The binder covers a patch of Spore-associated protein A made mostly of beta strands, bordered by loops and a small stretch of helix. All structures and binding outcomes here are computer predictions, with nothing measured at the bench.

Target sequence: MFKKFRTAALLTAALATGSLALASPASAAAPVADYNGVCGSGYGVVNYANIGSKGTVFLTYNNSNGYNCAVTVRANPGSAVEMTVGLKRTSDPASAAEVDSGQYTTYAGPVYRSAAGSCVDWFGNISGTNENRNETNCG

Starting binder sequence: MNGFEALKKNFLSYLEEYKKVKSDPNDKDKEEKLESIRKNLEMFASWLKDDEELQKEYKKYKE

The binder is a 63-residue helical miniprotein that faces the target with its first two helices. Every residue numbered above 63 below is the target's, and the rest are the binder's. Each design is made from, and compared with, the best so far, called the reference. Initially that is the starting binder.

Q: True or false: with p.Ala6His/p.Asp50Glu, the binder is predicted to bind less well than the reference.

A: True, far less well. Ala6, in helix 1, rests against target Val99, while the loop residue Asp50 only grazes Pro93 and Ala94. The variant cannot be placed reliably on the target. Histidine may be too bulky for alanine's space, though the two mutations cannot be judged separately.

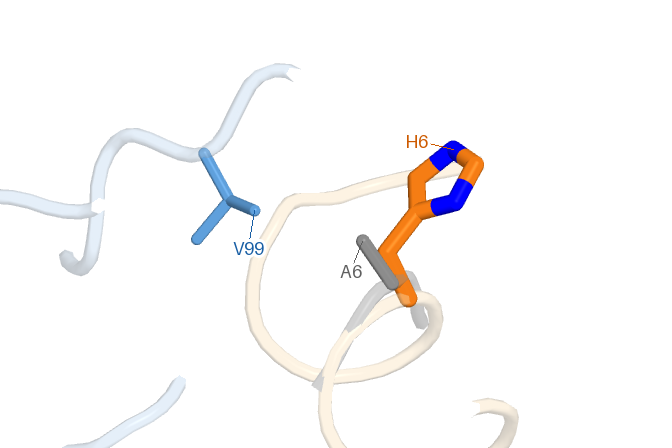
p.Ala6His, overlaid on the earlier pose near Val99, with the old side chain gray, the new one orange and target residues blue. Dashes in these pictures mark polar contacts in a single prediction; the discussion ignores those that don't recur across predictions.

Q: Is p.Phe44Val a predicted gain or loss for binding?

A: Seemingly a large loss. Phe44, in helix 2, lies against target Phe123, whereas valine makes no stable contact. A new contact between binder Leu48 and target Ala94 does not compensate. Valine is probably too short to replace the meeting of two aromatic rings.

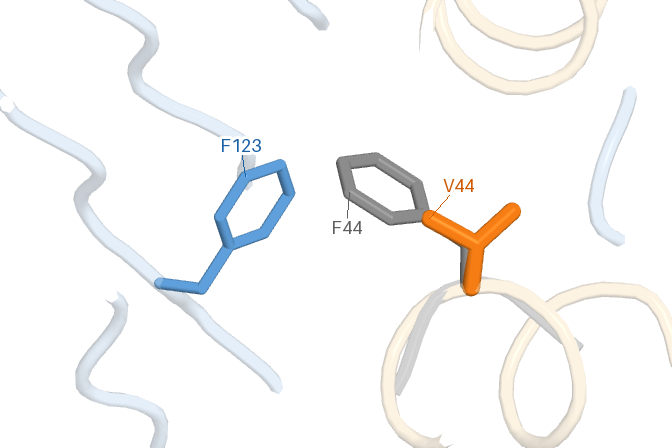
p.Phe44Val beside target Phe123.

Q: Assess whether p.Lys39Tyr/p.Trp47Arg is likely to gain or lose affinity.

A: It is likely to lose a great deal. Both positions are in helix 2. Lys39 has no lasting target contact, but Trp47 nestles among Gly86, Leu87, Lys88, Ala97, Asp121, Trp122 and Phe123. No dependable binding arrangement emerges for the variant. Replacing that broad ring with a flexible, charged chain is the likelier cause.

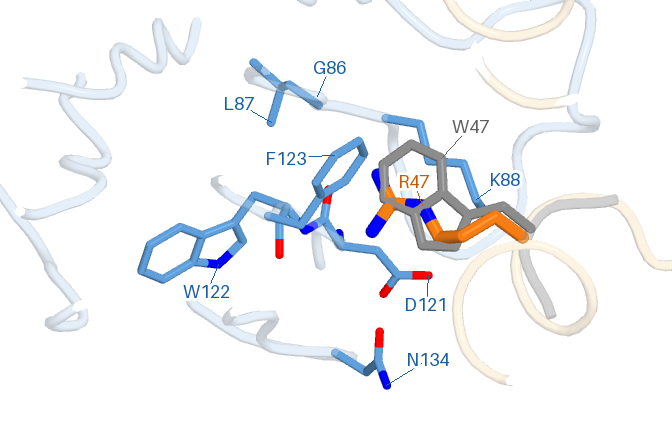
p.Trp47Arg, overlaid on the earlier pose among target Gly86, Leu87, Lys88, Asp121, Trp122 and Phe123.

Q: p.Ser36Glu: keep or toss, going by predicted binding?

A: Keep; predicted binding improves. Ser36, in helix 2, hydrogen-bonds to the backbone of Gly128 in a target loop. Glutamate instead lies against Gly128 and hydrogen-bonds to Thr129. Its longer, flexible side chain plausibly fits along this loop better. This design becomes the reference.

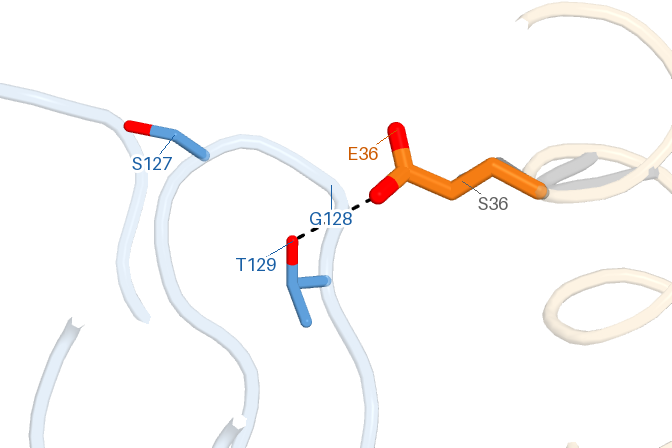
p.Ser36Glu beside target Ser127, Gly128 and Thr129.

Q: Would p.Gly3Ile/p.Trp47Gln be expected to tighten or loosen the grip on the target?

A: Loosen it greatly, by prediction. Gly3, in helix 1, only brushes Ala97 and Val99, while Trp47 fills the site between Lys88 and Phe123. The variant's position on the target is uncertain. Glutamine, like arginine, lacks tryptophan's large flat surface, which may explain both results, although each comes with a second mutation.

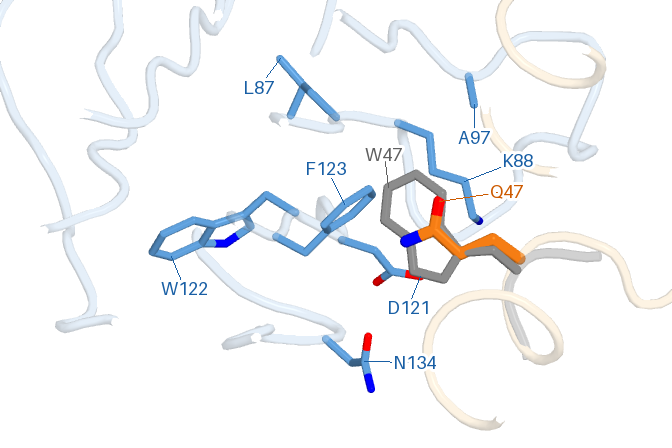
p.Trp47Gln, overlaid on the earlier pose among target Leu87, Lys88, Ala97, Asp121, Trp122 and Phe123.

Q: True or false: p.Gly3His/p.Leu7Tyr lowers predicted binding.

A: True, and sharply. In the reference, Leu7 of helix 1 sits against the nonpolar pair Val99 and Phe123, with Gly3 just skimming the target nearby. The variant finds no convincing fit. Two added rings could crowd this face of the helix, but either might be responsible alone.

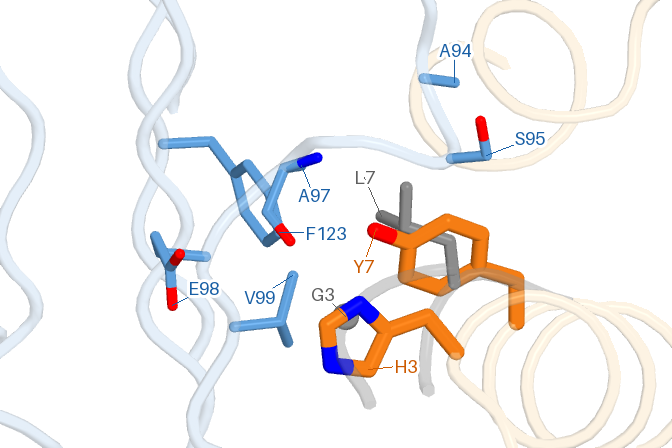
p.Gly3His/p.Leu7Tyr near target Ala94, Ala97, Val99 and Phe123.

Q: In your view, is p.Phe4Tyr/p.Met43Tyr a gain or a loss for modelled binding?

A: Apparently a heavy loss. Phe4, in helix 1, contacts target Ala94, and Met43, in helix 2, lies across Phe123 and Asn132. With tyrosines at both, there is no trustworthy model of the complex. A rigid ring may fit poorly where methionine can bend, or the added hydroxyl at position 4 may be unwelcome.

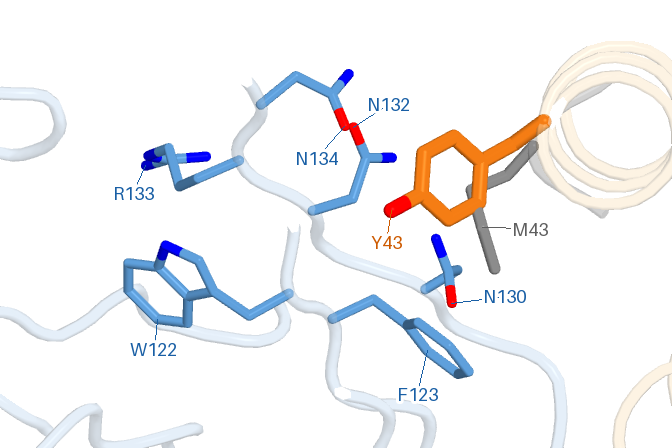
p.Met43Tyr near target Phe123, Asn130, Asn132 and Asn134.

Q: Is p.Phe4Gln/p.Leu7Gln likely to gain or lose affinity?

A: It is likely to lose much of it. Phe4 and Leu7 form a greasy ridge on helix 1 that covers target Ala94, Val99 and Phe123. The variant has no well-defined placement. Polar amides are probably poor partners for these side chains, which offer them no hydrogen bonds.

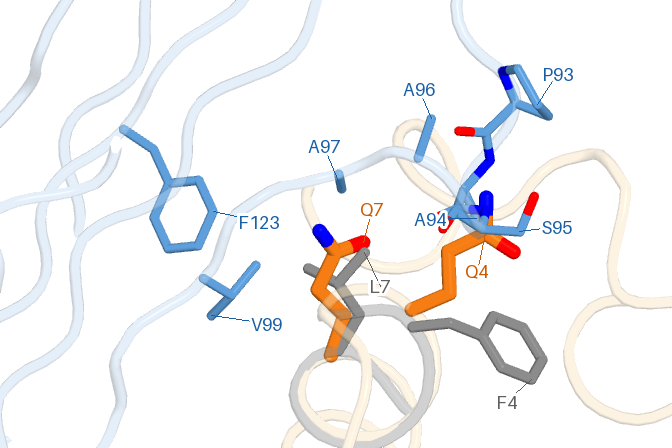
p.Phe4Gln/p.Leu7Gln, overlaid on the earlier pose near target Ala94, Ser95, Val99 and Phe123.

Q: p.Glu36Arg/p.Asn40Asp: keep or toss, on computed binding?

A: Toss; computed binding is far worse. Arg36 loses glutamate's contacts with Gly128 and Thr129. Asn40, a turn along helix 2, hydrogen-bonds to Asn125 and the Gly128 backbone, whereas Asp40 merely grazes Asn130. Aspartate cannot donate hydrogen bonds as asparagine does, which may contribute.

The rest of the interface shifts too. Binder Lys9 gains a salt bridge to Glu82, Tyr14 bonds to the Gly128 backbone and Phe44 meets Asn130, but Leu7 leaves Val99 and Asn10 loses its bond to Ser101.

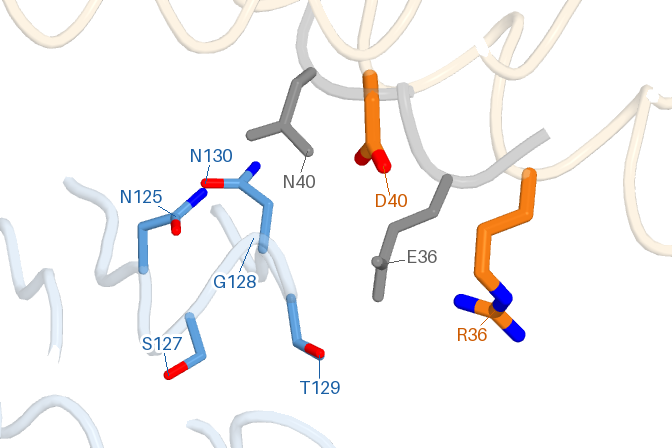
p.Glu36Arg/p.Asn40Asp beside target Asn125, Gly128, Thr129 and Asn130.

Q: Would p.Phe4Leu/p.Glu36Phe tighten or loosen the predicted grip?

A: Loosen it considerably, in the prediction. Leu4 keeps the contact with Ala94 and adds Ser95. Phe36 rests on Gly128 and Thr129 without glutamate's hydrogen bond, and binder Met43 picks up Asn130. These contacts hardly explain so large a drop, though a rigid aromatic ring may suit the polar loop badly.

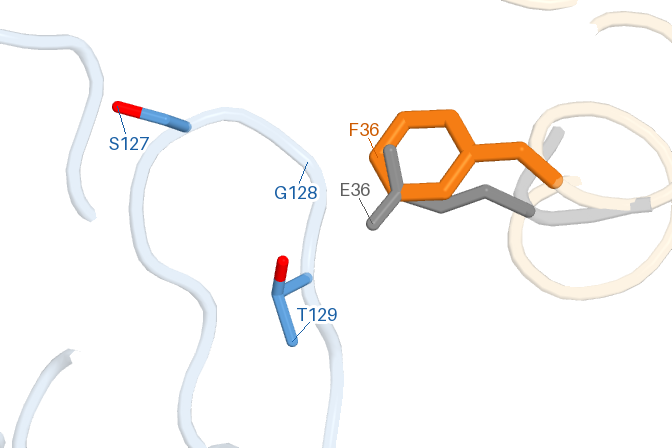
p.Glu36Phe beside target Ser127, Gly128 and Thr129.

Q: True or false: with p.Leu7Glu/p.Phe44Gly, predicted binding falls below that of the reference.

A: True, far below. Leu7 and Phe44 reach target Phe123 from different helices, and Leu7 also covers Val99. The variant cannot be positioned with any certainty. It puts a charge against a nonpolar patch and removes a ring, and glycine may also destabilize helix 2.

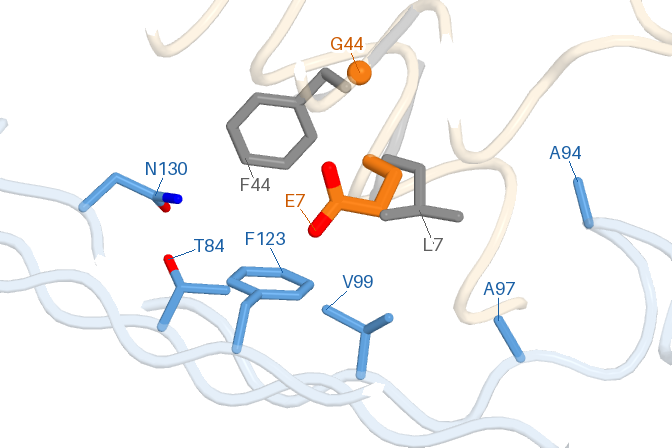
p.Leu7Glu/p.Phe44Gly, overlaid on the earlier pose near target Val99 and Phe123.

Q: Would you call p.Gly3Asp/p.Phe44Tyr a predicted gain or loss?

A: Seemingly neither; a wash. Tyr44 lies on Phe123 as phenylalanine does. Unlike the glycine, Asp3 presses against Glu98 and Val99 and hydrogen-bonds to the Val99 backbone. However, its negative charge sits near that of Glu98, and binder Ala6 loses Val99. Gains and costs may cancel. The reference still carries only p.Ser36Glu.

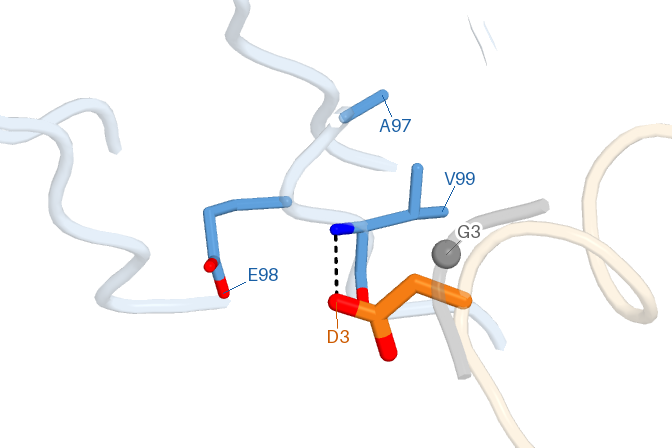
p.Gly3Asp beside target Ala97, Glu98 and Val99.

Q: Assess the likely effect of p.Lys39Asn/p.Phe44Tyr on affinity.

A: It is likely to gain affinity. Neither lysine nor asparagine at position 39 holds a consistent target contact in this comparison, and Tyr44 preserves the ring contact with Phe123. The contacts therefore leave the gain unexplained, and neither mutation can claim it alone. Both join Glu36 in the new reference.

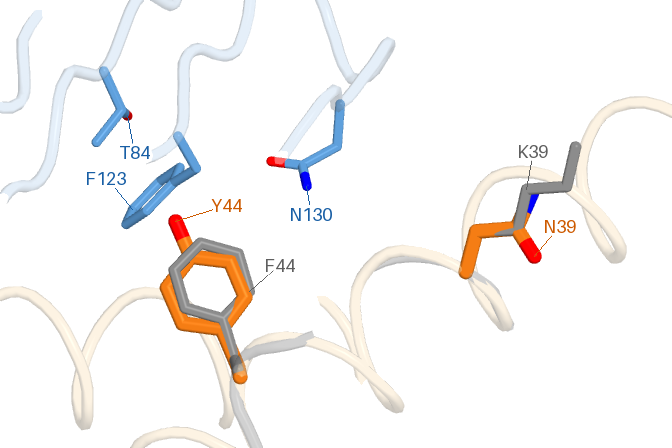
p.Lys39Asn/p.Phe44Tyr near target Thr84, Phe123 and Asn130.

Q: p.Tyr44Phe/p.Leu48Glu: keep or toss, as far as predicted binding goes?

A: Toss; predicted binding worsens. The restored Phe44 has no stable hold on Phe123, and Glu48 in helix 2, like the leucine, only brushes Ala94. Binder Phe4 trades Ser95 for Val99 and Phe123, Ala6 and Leu7 both lose Val99, and Asn40 gains Asn130. Since Phe44 reaches Phe123 in earlier designs, the new charge may be what unsettles this nonpolar cluster.

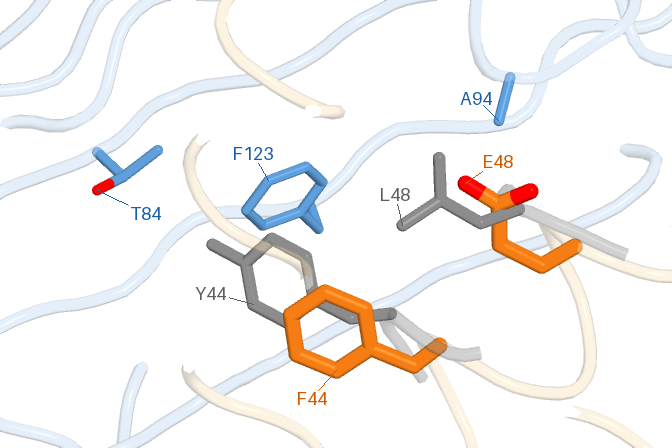
p.Tyr44Phe/p.Leu48Glu near target Thr84, Ala94 and Phe123.

Q: Is p.Leu7Ile/p.Tyr44Phe expected to tighten or loosen the grip?

A: It is expected to loosen it drastically. The reference has Leu7 on Val99 and Phe123, and Tyr44 on Phe123, but the variant yields no reliable complex. Isoleucine is as nonpolar as leucine yet branches closer to the backbone, so shape may matter here. The missing hydroxyl at position 44 could also contribute.

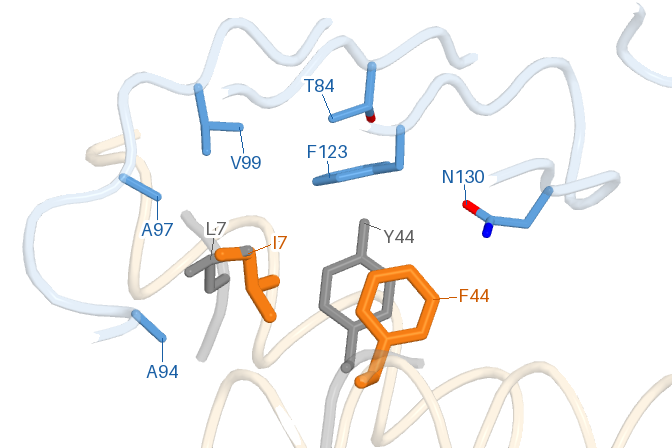
p.Leu7Ile/p.Tyr44Phe, overlaid on the earlier pose near target Thr84, Val99 and Phe123.

Q: True or false: p.Asn10Lys/p.Lys59Glu is predicted to bind less well than the reference.

A: True, predicted binding declines. Asn10, in helix 1, hydrogen-bonds to Ser101. Lys10 retains that bond and adds a salt bridge to Glu82. Position 59, in helix 3, has no regular target contact with either side chain. The contacts do not account for the loss, and they show that an added salt bridge is no guarantee of improvement.

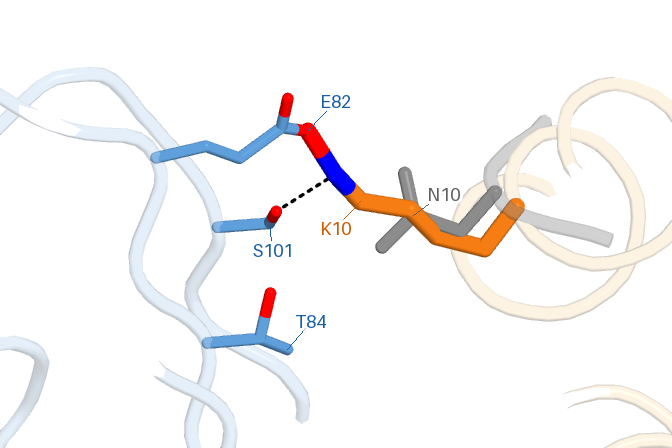
p.Asn10Lys beside target Glu82, Thr84 and Ser101.

Q: Does p.Glu36Met look like a gain or a loss for computed binding?

A: Seemingly neither; computed binding holds about level. Methionine stays against Gly128 but gives up glutamate's contact and hydrogen bond with Thr129, and binder Tyr14 loses its bond to Asn125. This suggests that a long, flexible side chain matters more at position 36 than the charge or the hydrogen bond. The reference keeps Glu36.

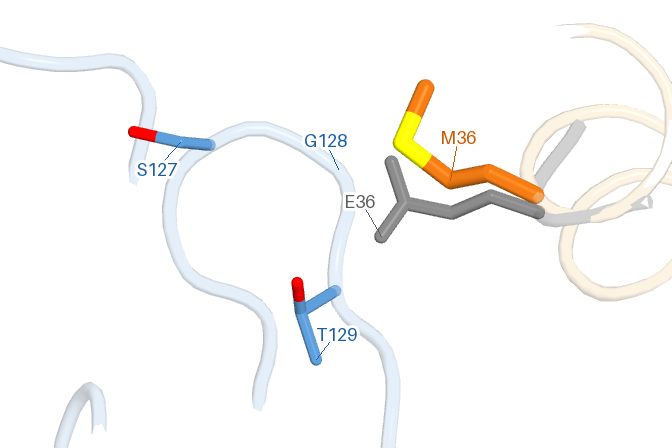
p.Glu36Met beside target Ser127, Gly128 and Thr129.

Q: Assess whether p.Leu7Glu/p.Leu48Met is likely to gain or lose affinity.

A: It is likely to lose a lot. Glu7 leaves Phe123 and only skims Val99, although Met48 meets Ala94 more fully than leucine does. Three other binder contacts vanish: Ala6 with Val99, Asn10 with Ser101, and Tyr14 with Asn125. A charge facing the nonpolar patch plausibly loosens helix 1 along its length.

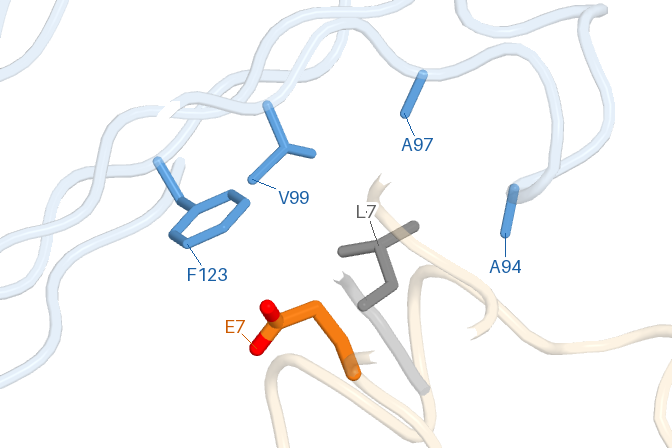
p.Leu7Glu near target Ala94, Ala97, Val99 and Phe123.

Q: p.Phe4Leu/p.Leu41Ile: keep or toss, judging by predicted binding?

A: Keep; predicted binding improves. Leu4 covers Ala94 and Ser95 just as Phe4 does in the reference. Position 41, in helix 2, has no persistent target contact before or after, but neighbouring Asn40 now touches Asn130. A subtle repacking is possible, with neither mutation separately credited. Leu4 being acceptable here points to Phe36 as the likelier problem in their earlier pairing. This design becomes the reference.

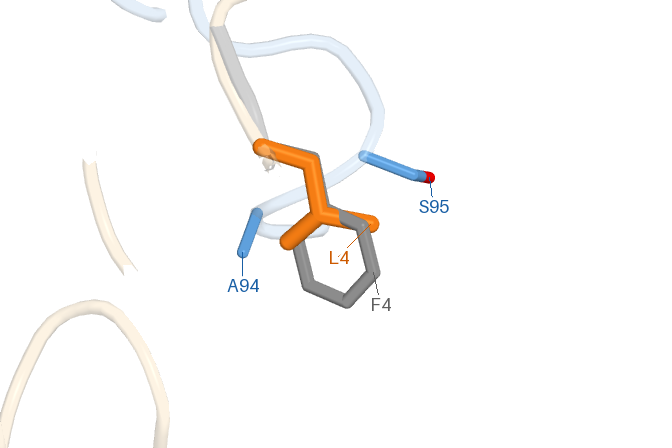
p.Phe4Leu beside target Ala94 and Ser95.

The best design overall carries p.Phe4Leu/p.Ser36Glu/p.Lys39Asn/p.Leu41Ile/p.Phe44Tyr. It is predicted to bind far better than the starting binder, with a confidently modelled interface in which Asn39 now hydrogen-bonds to the backbone of target Asn130.

Final binder sequence: MNGLEALKKNFLSYLEEYKKVKSDPNDKDKEEKLEEIRNNIEMYASWLKDDEELQKEYKKYKE

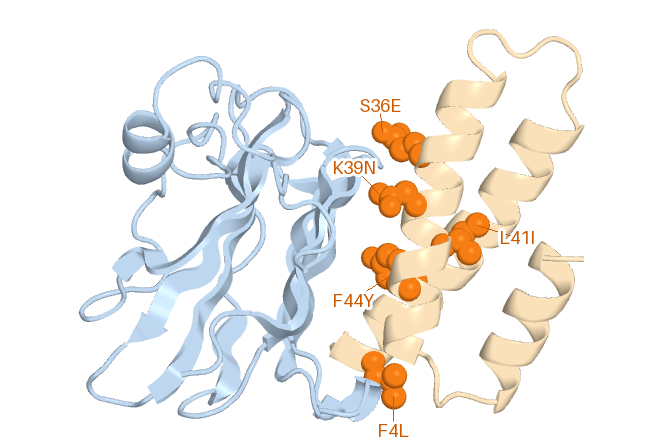
The whole final complex, with the target pale blue, the binder pale orange and side chains that differ from the start as orange spheres.

The predictions favor a nonpolar centre built around target Phe123 and Val99. Binder Trp47 supplies a broad ring, position 44 an aromatic side chain (tyrosine in the best design), Met43 a flexible one, and Leu7 a bridge between the two target residues. Beside them, a small Ala6 meets Val99, and leucine or phenylalanine at position 4 covers Ala94 and Ser95.

Around that centre, they favor polar partners: Asn40 for Asn125 and the Gly128 backbone, Asn10 for Ser101, Tyr14 for Asn125, and Asn39 for the Asn130 backbone. Position 36 does best with glutamate or methionine lying along the Gly128 loop.

They argue against shrinking position 44 and, more tentatively because these mutations come in pairs, against replacing Trp47 or Leu7, adding bulk at 6 or 43, placing an acid at 40 or 48, or putting arginine or phenylalanine at 36. Above all, the predictions favor keeping Phe123 and Val99 snugly covered, since new contacts at the edges do not make up for disturbing that centre.